Q: The target is a ClpS adaptor core domain protein from Marinilabiliales, and the binder is an antibody Fv.

Target: MFGSRDIRTDKEESDVISDLLNRKTLMLINDDFHTFDFVVDALVDVCEHEPDQAEQCAYITHYKGKCDVKKGKMSTIKPMRDRLAEKGLKVNIV

Starting Fv: VH: QVQLVQSGAEVKKPGASVKVSCKGSGYTFKYSYIHWVRQAPGQRLEWIGEIFPLYATPRYNQKFKGRVTLTVDISASTAYMELSSLRSEDTAVYYCARSLTGGGPLDIWGQGTLVTVSS VL: DVVMTQSPLSLPVTPGEPASISCRSSQSLLASNGNTRLNWYLQKPGQSPQLLIYGVSNRYSGVPDRFSGSGSGTDFTLKISRVEAEDVGVYYCMQSVEVPFTFGQGTKVEIK

Modelled complex:
């Protein structure tokens, strides 16, 4: 079976490259109203962050004004954005 | 009930140091900023600095450069302000206050600690 | 540093009279997140400061609706529609957009 490449393997690589080229970033933007607890809980619940990750993102959002909280294709990111926005958080997809 | 309770009044000589404590209760201490603000007799409020307890990361008013140190003990839910090389013009009431958000208001204040610096 | 300038510095009032306090900043208080970081505090005689208004116009929990805030950019106003005896004290505006955070000189409201 020398030198054969599975046609599925080539297609999977093309899909991976296409997904990387189409990756979206969910950005949390600092606001002056929601508590740190609230933001941490929202990131754990909506973005499936571990507690330490949520804490770091909440802190970076305060300190830098914004933080990347999730990356993925639009079909994954948009529902997360909508759920965070429903909670009143300021979020963007970029 | 959310509270900030400060240590008692201090009388110090010029050149000494003072360390004021601020104990928080009724909220998640590590997730709220503790600010320090002073007020000399008859003067406006003056911001000294802030600290975020989770990471113990302070920011300072450069006016106090090298003389002020902010620390926390999360296990005791207590913040500390140490002011060194005291001068008579450091006589003031020192307040701690909390903010729940970055750039947010100081929503809960301690009762104040009078520090008197006199010869 | 951002300079905060209040006027008047002394405001004697009759109970039931409206009161208006102006605060002007040396630069815009608009933060990059679109919020304007201007807050109002009252320090009653012998007490710690207490939060009245945050983000220009939002009343803090438990603050009576006779207190209102307005303004934008560099010009802000605190109004008391009908001053009560319990409203006496010194009113401070504060900016939290740039370190060091700074307060106005205070406006002493007192009964005449």
């Amino acid at each position: 079976m020398f030198g054969s490449r599975d046609i599925r393997t080539d297609k999977e690589e093309s899909d991976v490259i296409s997904d990387l080229l189409n990756r979206k970033t969910l950005m949390l933007i600092n606001d002056d109203f929601h508590t740190f607890d609230f933001v941490v809980d929202a990131l754990v619940d909506v973005c499936e962050h571990e507690p330490d990750q949520a804490e770091q993102c909440a802190y970076i959002t305060h300190y830098k004004g914004k933080c990347d909280v999730k990356k993925g294709k639009m079909s994954t990111i948009k529902p997360m954005r909508d759920r965070l926005a429903e909670k009143g958080l300021k979020v963007n997809i970029v | 009930q959310v509270q900030l309770v400060q240590s008692g009044a201090e009388v110090k000589k010029p050149g000494a140091s003072v360390k004021v404590s601020c104990k928080g209760s009724g909220y998640t201490f590590k997730y709220s900023y503790i600010h320090w603000v002073r007020q000399a007799p008859g003067q406006r409020l003056e911001w000294i600095g802030e600290i975020f307890p989770l990471y113990a990361t302070p920011r300072y008013n450069q006016k106090f450069k090298g003389r002020v140190t902010l620390t926390v003990d999360i296990s005791a839910s207590t913040a500390y302000m140490e002011l060194s090389s005291l001068r008579s013009e450091d006589t003031a009431v020192y307040y701690c206050a909390r903010s729940l958000t970055g750039g947010g208001p100081l929503d809960i204040w301690g009762q104040g600690t009078l520090v008197t610096v006199s010869s | 540093d951002v300079v905060m300038t209040q006027s008047p510095l002394s405001l004697p009032v009759t109970p039931g009279e409206p009161a208006s306090i102006s605060c002007r900043s040396s630069q815009s208080l608009l933060a990059s997140n679109g919020n304007t970081r201007l807050n109002w505090y009252l320090q009653k005689p012998g007490q710690s400061p207490q939060l009245l208004i945050y983000g220009v116009s939002n009343r803090y929990s438990g603050v009576p609706d006779r207190f209102s805030g307005s303004g934008s950019g560099t010009d802000f106003t605190l109004k008391i529609s009908r001053v009560e005896a319990e409203d006496v004290g010194v009113y401070y505006c504060m900016q939290s957009v740039e370190v060091p955070f700074t307060f106005g000189q205070g406006t002493k409201v007192e009964i005449k």

What is the site like?

A: It joins a loop carrying D32 and F33 to helices bearing F36, E55, Y59 and H62, so it mixes acidic and aromatic side chains. Target residues have no prefix, while H: and L: mark the antibody's heavy and light chains, each numbered sequentially. All structures and outcomes here are computed, not measured.

Q: What does H:T28N/H:L100I do in the first round?

A: Initially H:T28 hydrogen bonds to D37 and H:L100 rests against T35. Predicted binding is essentially unchanged, so the starting design remains the current lead. H:N28 only grazes D37, while H:I100 keeps the T35 contact, suggesting that the hydrogen bond matters little.

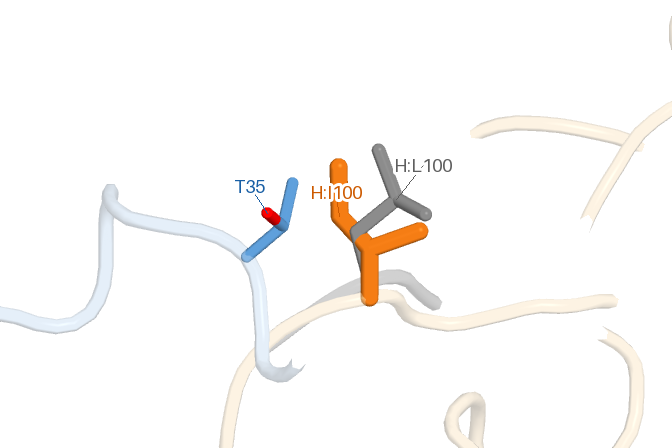
H:L100I beside T35, with the old side chain gray, the new one orange and target residues blue. The close-ups each come from a single predicted structure, whose polar contacts are dashed; the discussion ignores those that don't recur across predictions.

Q: And L:N33S/L:G34S, in CDR-L1?

A: L:N33 hydrogen bonds to D32, the N30 backbone and, through its own backbone, K90; L:G34 has no steady partner. Predicted affinity holds about level, and the pair is not kept. The serines merely brush those three target residues, so the asparagine's bonds seem dispensable.

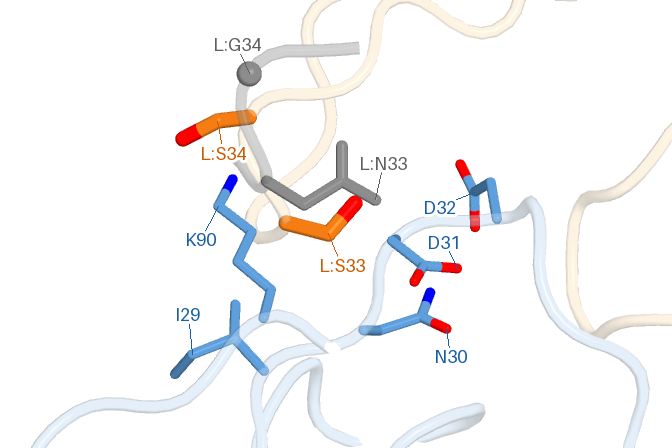
L:N33S/L:G34S near N30, D32 and K90.

Q: What about H:G102T/L:R37Y?

A: The H:G102 backbone hydrogen bonds to H62, and L:R37 forms a salt bridge with D32. Predicted binding is reduced, and the current lead stands. No reliable structure emerges. Losing the positive charge beside D32 may hurt, but the threonine could also contribute.

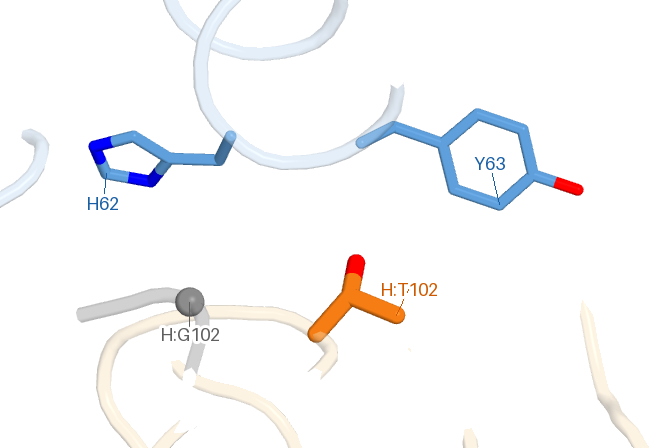
H:G102T with H62 and Y63.

Q: How does H:L100Y/L:R37K fare?

A: The leucine touches T35 and the arginine pairs with D32. This variant is predicted to bind about equally well and is set aside. H:Y100 reaches F33 as well as T35, and L:K37 preserves the salt bridge, suggesting that either positive side chain serves.

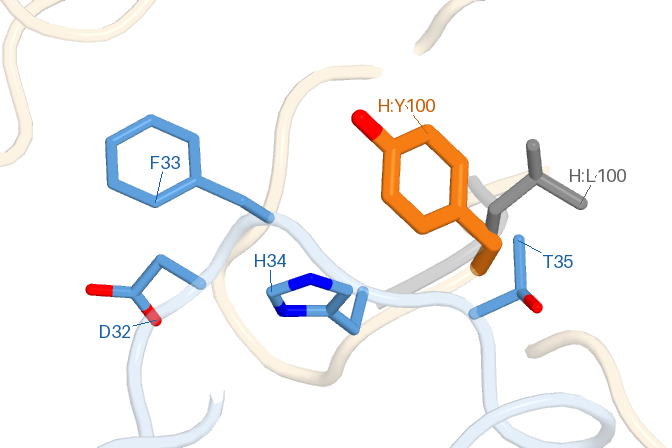
H:L100Y beside F33 and T35.

Q: What happens with H:L54H/H:T101R?

A: H:L54 lies against F36 and E55, while H:T101 touches D32 and hydrogen bonds to its backbone. Predicted affinity falls sharply, so both are dropped. The complex is too uncertain to show why, though arginine may be too bulky here despite the nearby acids.

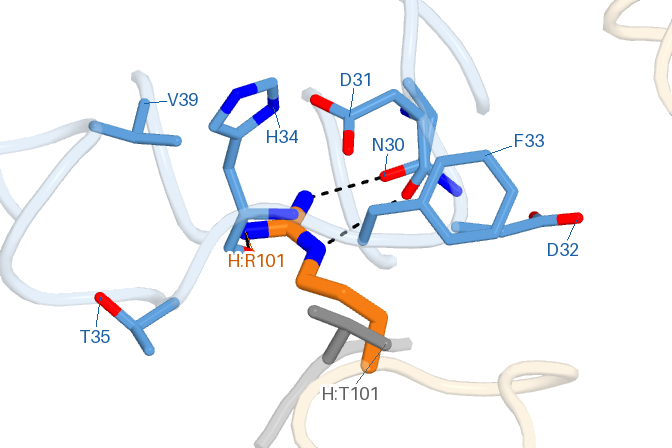
H:T101R with the target loop from N30 to T35.

Q: And H:T101G/H:G102A, both in CDR-H3?

A: The old residues hydrogen bond to the D32 backbone and to H62, respectively. Predicted binding is about the same, and the current lead stays. Those bonds disappear, as does the contact of H:L100 with T35. Perhaps in compensation, H:A102 settles against H62 and L:N35 bonds to the D31 backbone.

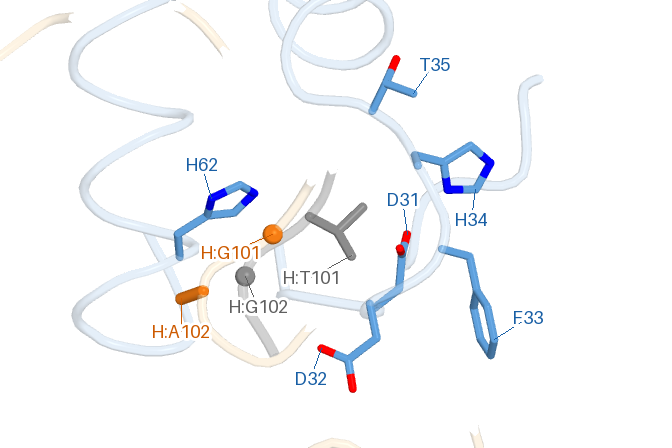
H:T101G/H:G102A near D31, D32, T35 and H62.

Q: What does H:Y33I/L:N33H do?

A: H:Y33 leans on H62 and hydrogen bonds to it, and L:N33 bonds to N30, D32 and K90. Predicted binding is improved, making this the current lead. H:I33 just grazes Y63, and L:H33 keeps only the backbone bond to K90. H:E50 gains a hydrogen bond to Y63, while H:T57 loses one to Y59. Removing the tyrosine ring may let the heavy chain sit differently, but the contacts do not clearly explain the gain.

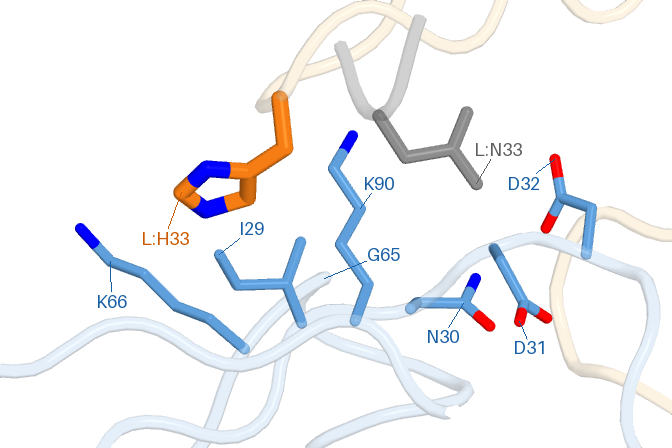
L:N33H among N30, D32, G65 and K90.

Q: From there, what about H:I33M/H:L54N?

A: H:I33 lightly touches Y63, and H:L54 rests on E55. The variant is predicted to bind far worse and is discarded. No dependable arrangement is modelled; a flexible methionine or a polar asparagine might fit the helical face poorly.

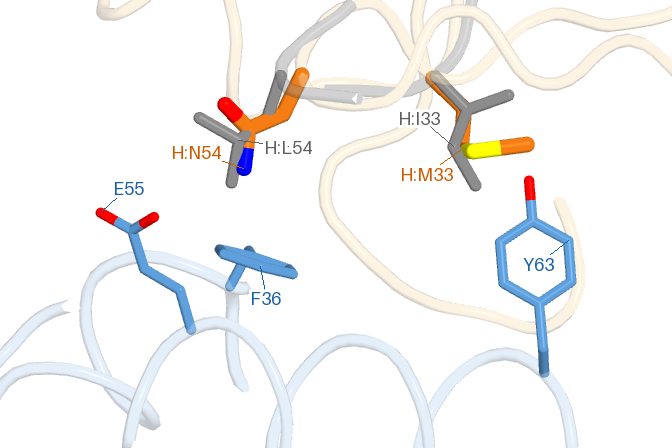
H:I33M/H:L54N with F36, E55 and Y63.

Q: And H:F52P/H:L100I?

A: H:F52 lies against F36 and Y59, and H:L100 against T35. Predicted affinity rises, and both changes join the current lead. H:P52 contacts Y59 and Y63, while H:I100 keeps T35 and adds a backbone-to-backbone hydrogen bond with F36. H:Y31 shifts its packing from F36 to V40, and H:T101 from D32 to T35. The compact proline may allow a closer fit. H:L100I also appeared in the neutral first round, but neither change is seen alone.

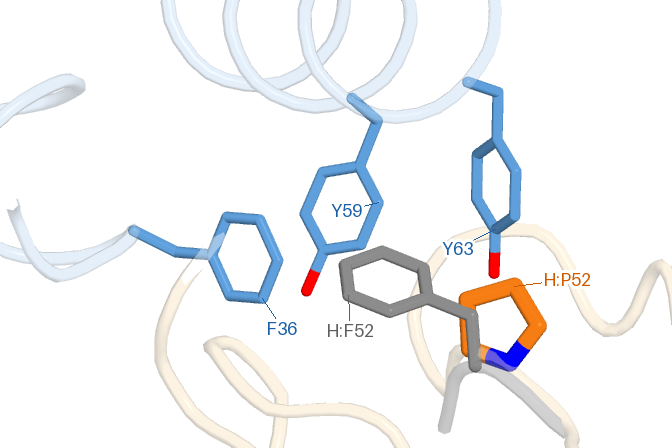
H:F52P beside F36, Y59 and Y63.

Q: How about H:K30N/L:R37H?

A: H:K30 forms a salt bridge with E55 and a backbone hydrogen bond to Y59, and L:R37 pairs with D32. Predicted binding is greatly reduced, so neither is kept. There is no trustworthy structure, but removing two positive partners of target acids is a plausible cause.

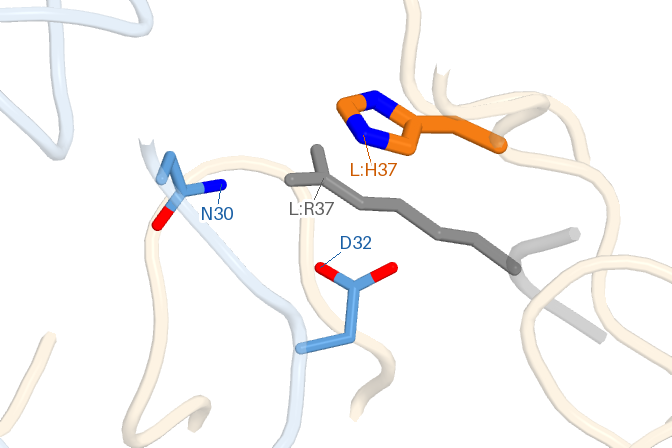
L:R37H with N30 and D32.

Q: What comes of H:I100Q/H:T101G?

A: H:I100 holds T35 and the F36 backbone. H:T101 bonds to the D32 backbone and now lies along F33, H34 and T35. Predicted affinity falls, leaving the current lead in place. Glutamine retains the isoleucine's contacts, whereas glycine only skims H34 and H62. Lost threonine contacts may be the cost, although H:T101G was tolerated earlier alongside H:G102A.

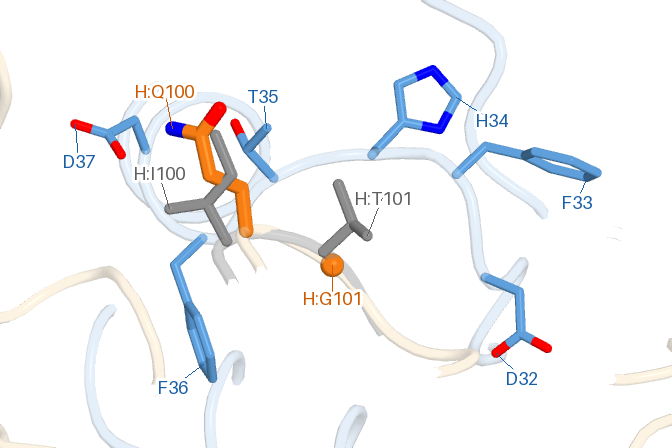
H:I100Q/H:T101G along the target stretch from D32 to D37.

Q: And H:S99E/H:T101G?

A: H:S99 scarcely reaches F36, and H:T101 lines the target loop as before. This one is predicted to bind much worse and is dropped. Both new residues make only glancing contacts. H:I100 loses T35 and its F36 bond, and H:I33 loses F36, though H:Y31 gains F36 and L:N35 bonds to the D31 backbone. An added negative charge may be unwelcome at this acidic site.

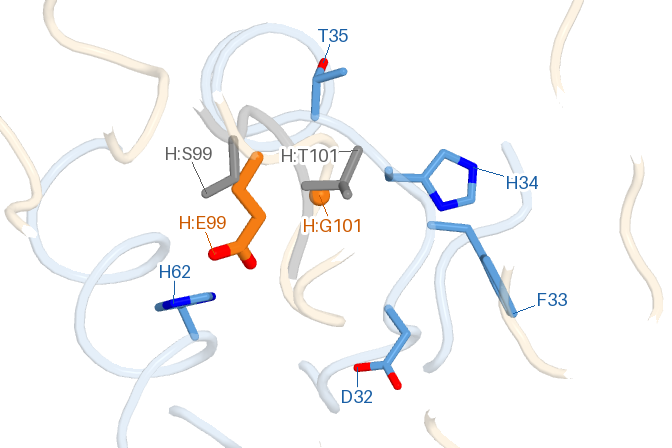
H:S99E/H:T101G near D32, F33, H34, T35 and H62.

Q: What about H:K30Y/H:I33N, in CDR-H1?

A: H:K30 engages E55 and Y59, and H:I33 now nestles among F36, H62 and Y63. Predicted affinity falls steeply, and the current lead stands. The antibody cannot be placed with confidence. Losing the salt bridge, putting a polar amide among those rings, or both could be responsible.

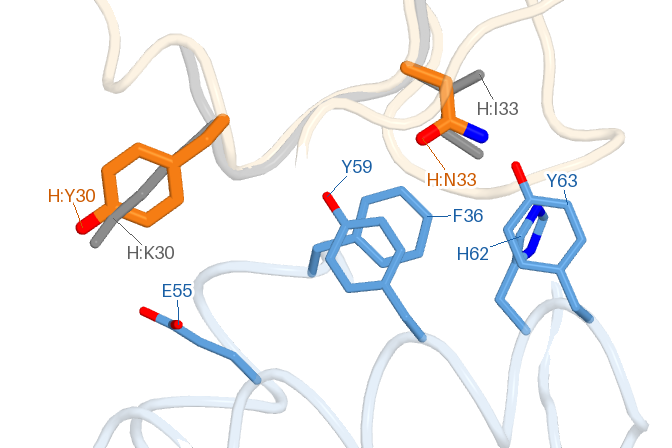
H:K30Y/H:I33N laid onto the earlier design's pose, with F36, E55, Y59, H62 and Y63.

Q: How does H:L54K/H:S99M turn out?

A: H:L54 rests on E55 and Y59, while H:S99 grazes F36. Predicted binding is improved, and this becomes the current lead. H:K54 only brushes D52 and E55, and H:M99 does likewise with F36 and H62. Nearby, H:K30 gains packing against E55, as do H:I33 and H:P53 against Y59, but H:I33 leaves H62 and H:Y55 loses its bond to the Q56 backbone. The benefit may be indirect, since the new side chains touch so little.

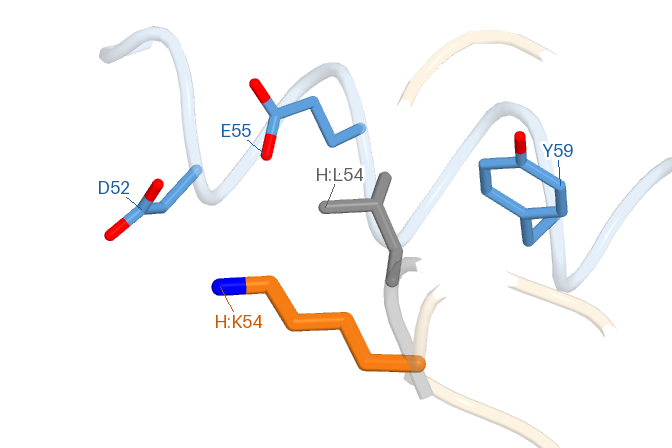
H:L54K near D52, E55 and Y59.

Q: And H:S32G/H:I33Y?

A: The H:S32 backbone hydrogen bonds to Y59, and H:I33 contacts F36, Y59 and Y63. Predicted binding is sharply reduced, so the pair is discarded. Glycine keeps the backbone bond, and tyrosine even adds H62. However, H:E50 and H:P52 lose Y63, and H:Y55 loses a hydrogen bond to E55. The larger ring may displace its neighbors, or glycine may loosen the loop.

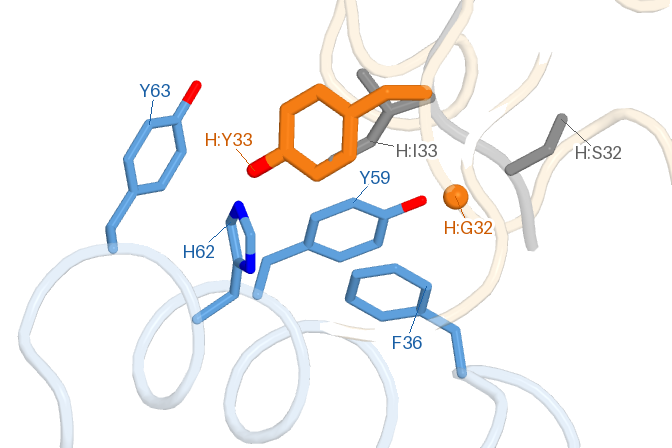
H:S32G/H:I33Y with F36, Y59, H62 and Y63.

Q: What does H:K54L/H:G102M do?

A: H:K54 skims D52 and E55, and H:G102 makes faint contact with D31, D32, H34, F36 and H62. The variant is predicted to bind better and becomes the current lead. H:M102 reaches among T35, F36, V39, A58, T61 and H62, while its backbone hydrogen bonds to N30 and the H34 backbone. The restored H:L54 rests on E55 and Y59. H:G103 gains a backbone bond to H62, H:I33 regains H62 and H:Y55 its Q56 bond, though some packing on Y63 and E55 is lost elsewhere. Methionine probably fills a largely nonpolar pocket between the helices, but its effect cannot be separated from the leucine's return.

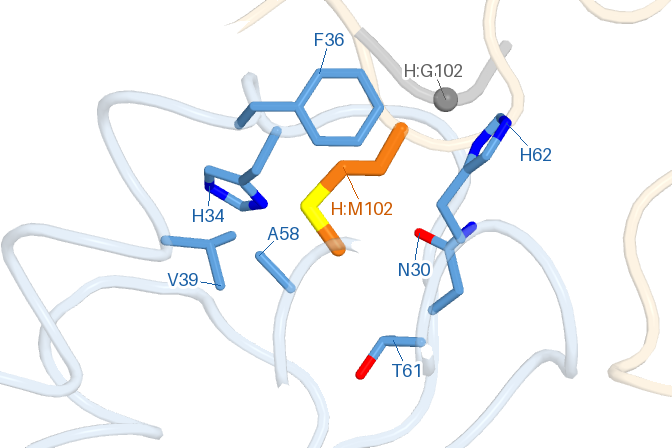
H:G102M among N30, H34, F36, V39, A58, T61 and H62.

Q: Which design is best overall?

A: That one, which is predicted to bind far better than the start and has a confidently modelled interface. It carries H:Y33I/H:F52P/H:S99M/H:L100I/H:G102M/L:N33H.

Final Fv: VH: QVQLVQSGAEVKKPGASVKVSCKGSGYTFKYSIIHWVRQAPGQRLEWIGEIPPLYATPRYNQKFKGRVTLTVDISASTAYMELSSLRSEDTAVYYCARMITMGGPLDIWGQGTLVTVSS VL: DVVMTQSPLSLPVTPGEPASISCRSSQSLLASHGNTRLNWYLQKPGQSPQLLIYGVSNRYSGVPDRFSGSGSGTDFTLKISRVEAEDVGVYYCMQSVEVPFTFGQGTKVEIK

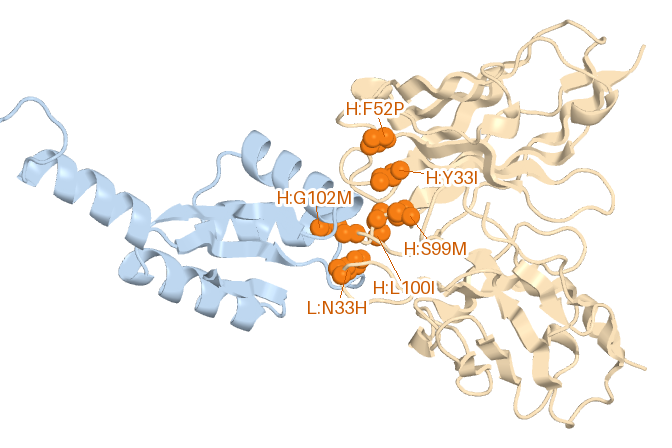
The whole final complex, with the target pale blue, the binder pale orange and side chains that differ from the start as orange spheres.

Q: So what does this target want from a binder?

A: The changes came in pairs, so individual preferences are inferences. The predictions favor a long hydrophobic side chain, H:M102, between the helices, with H:I100 on T35 and CDR-H3 backbone bonds to H34 and F36. They favor aliphatic residues around Y59, namely H:I33, H:P52 and H:L54, flanked by the aromatic H:Y31 and H:Y55, with H:E50 hydrogen bonding to Y63. They also favor positive partners for the acids, H:K30 for E55 and arginine or lysine at L:37 for D32, which L:H33 also engages.

They disfavor pairs of changes that remove those charges, put glutamate at H:99 or arginine at H:101, or replace H:I33 with methionine, asparagine or tyrosine. Once H:T101 lies along the target loop, glycine there also looks best avoided.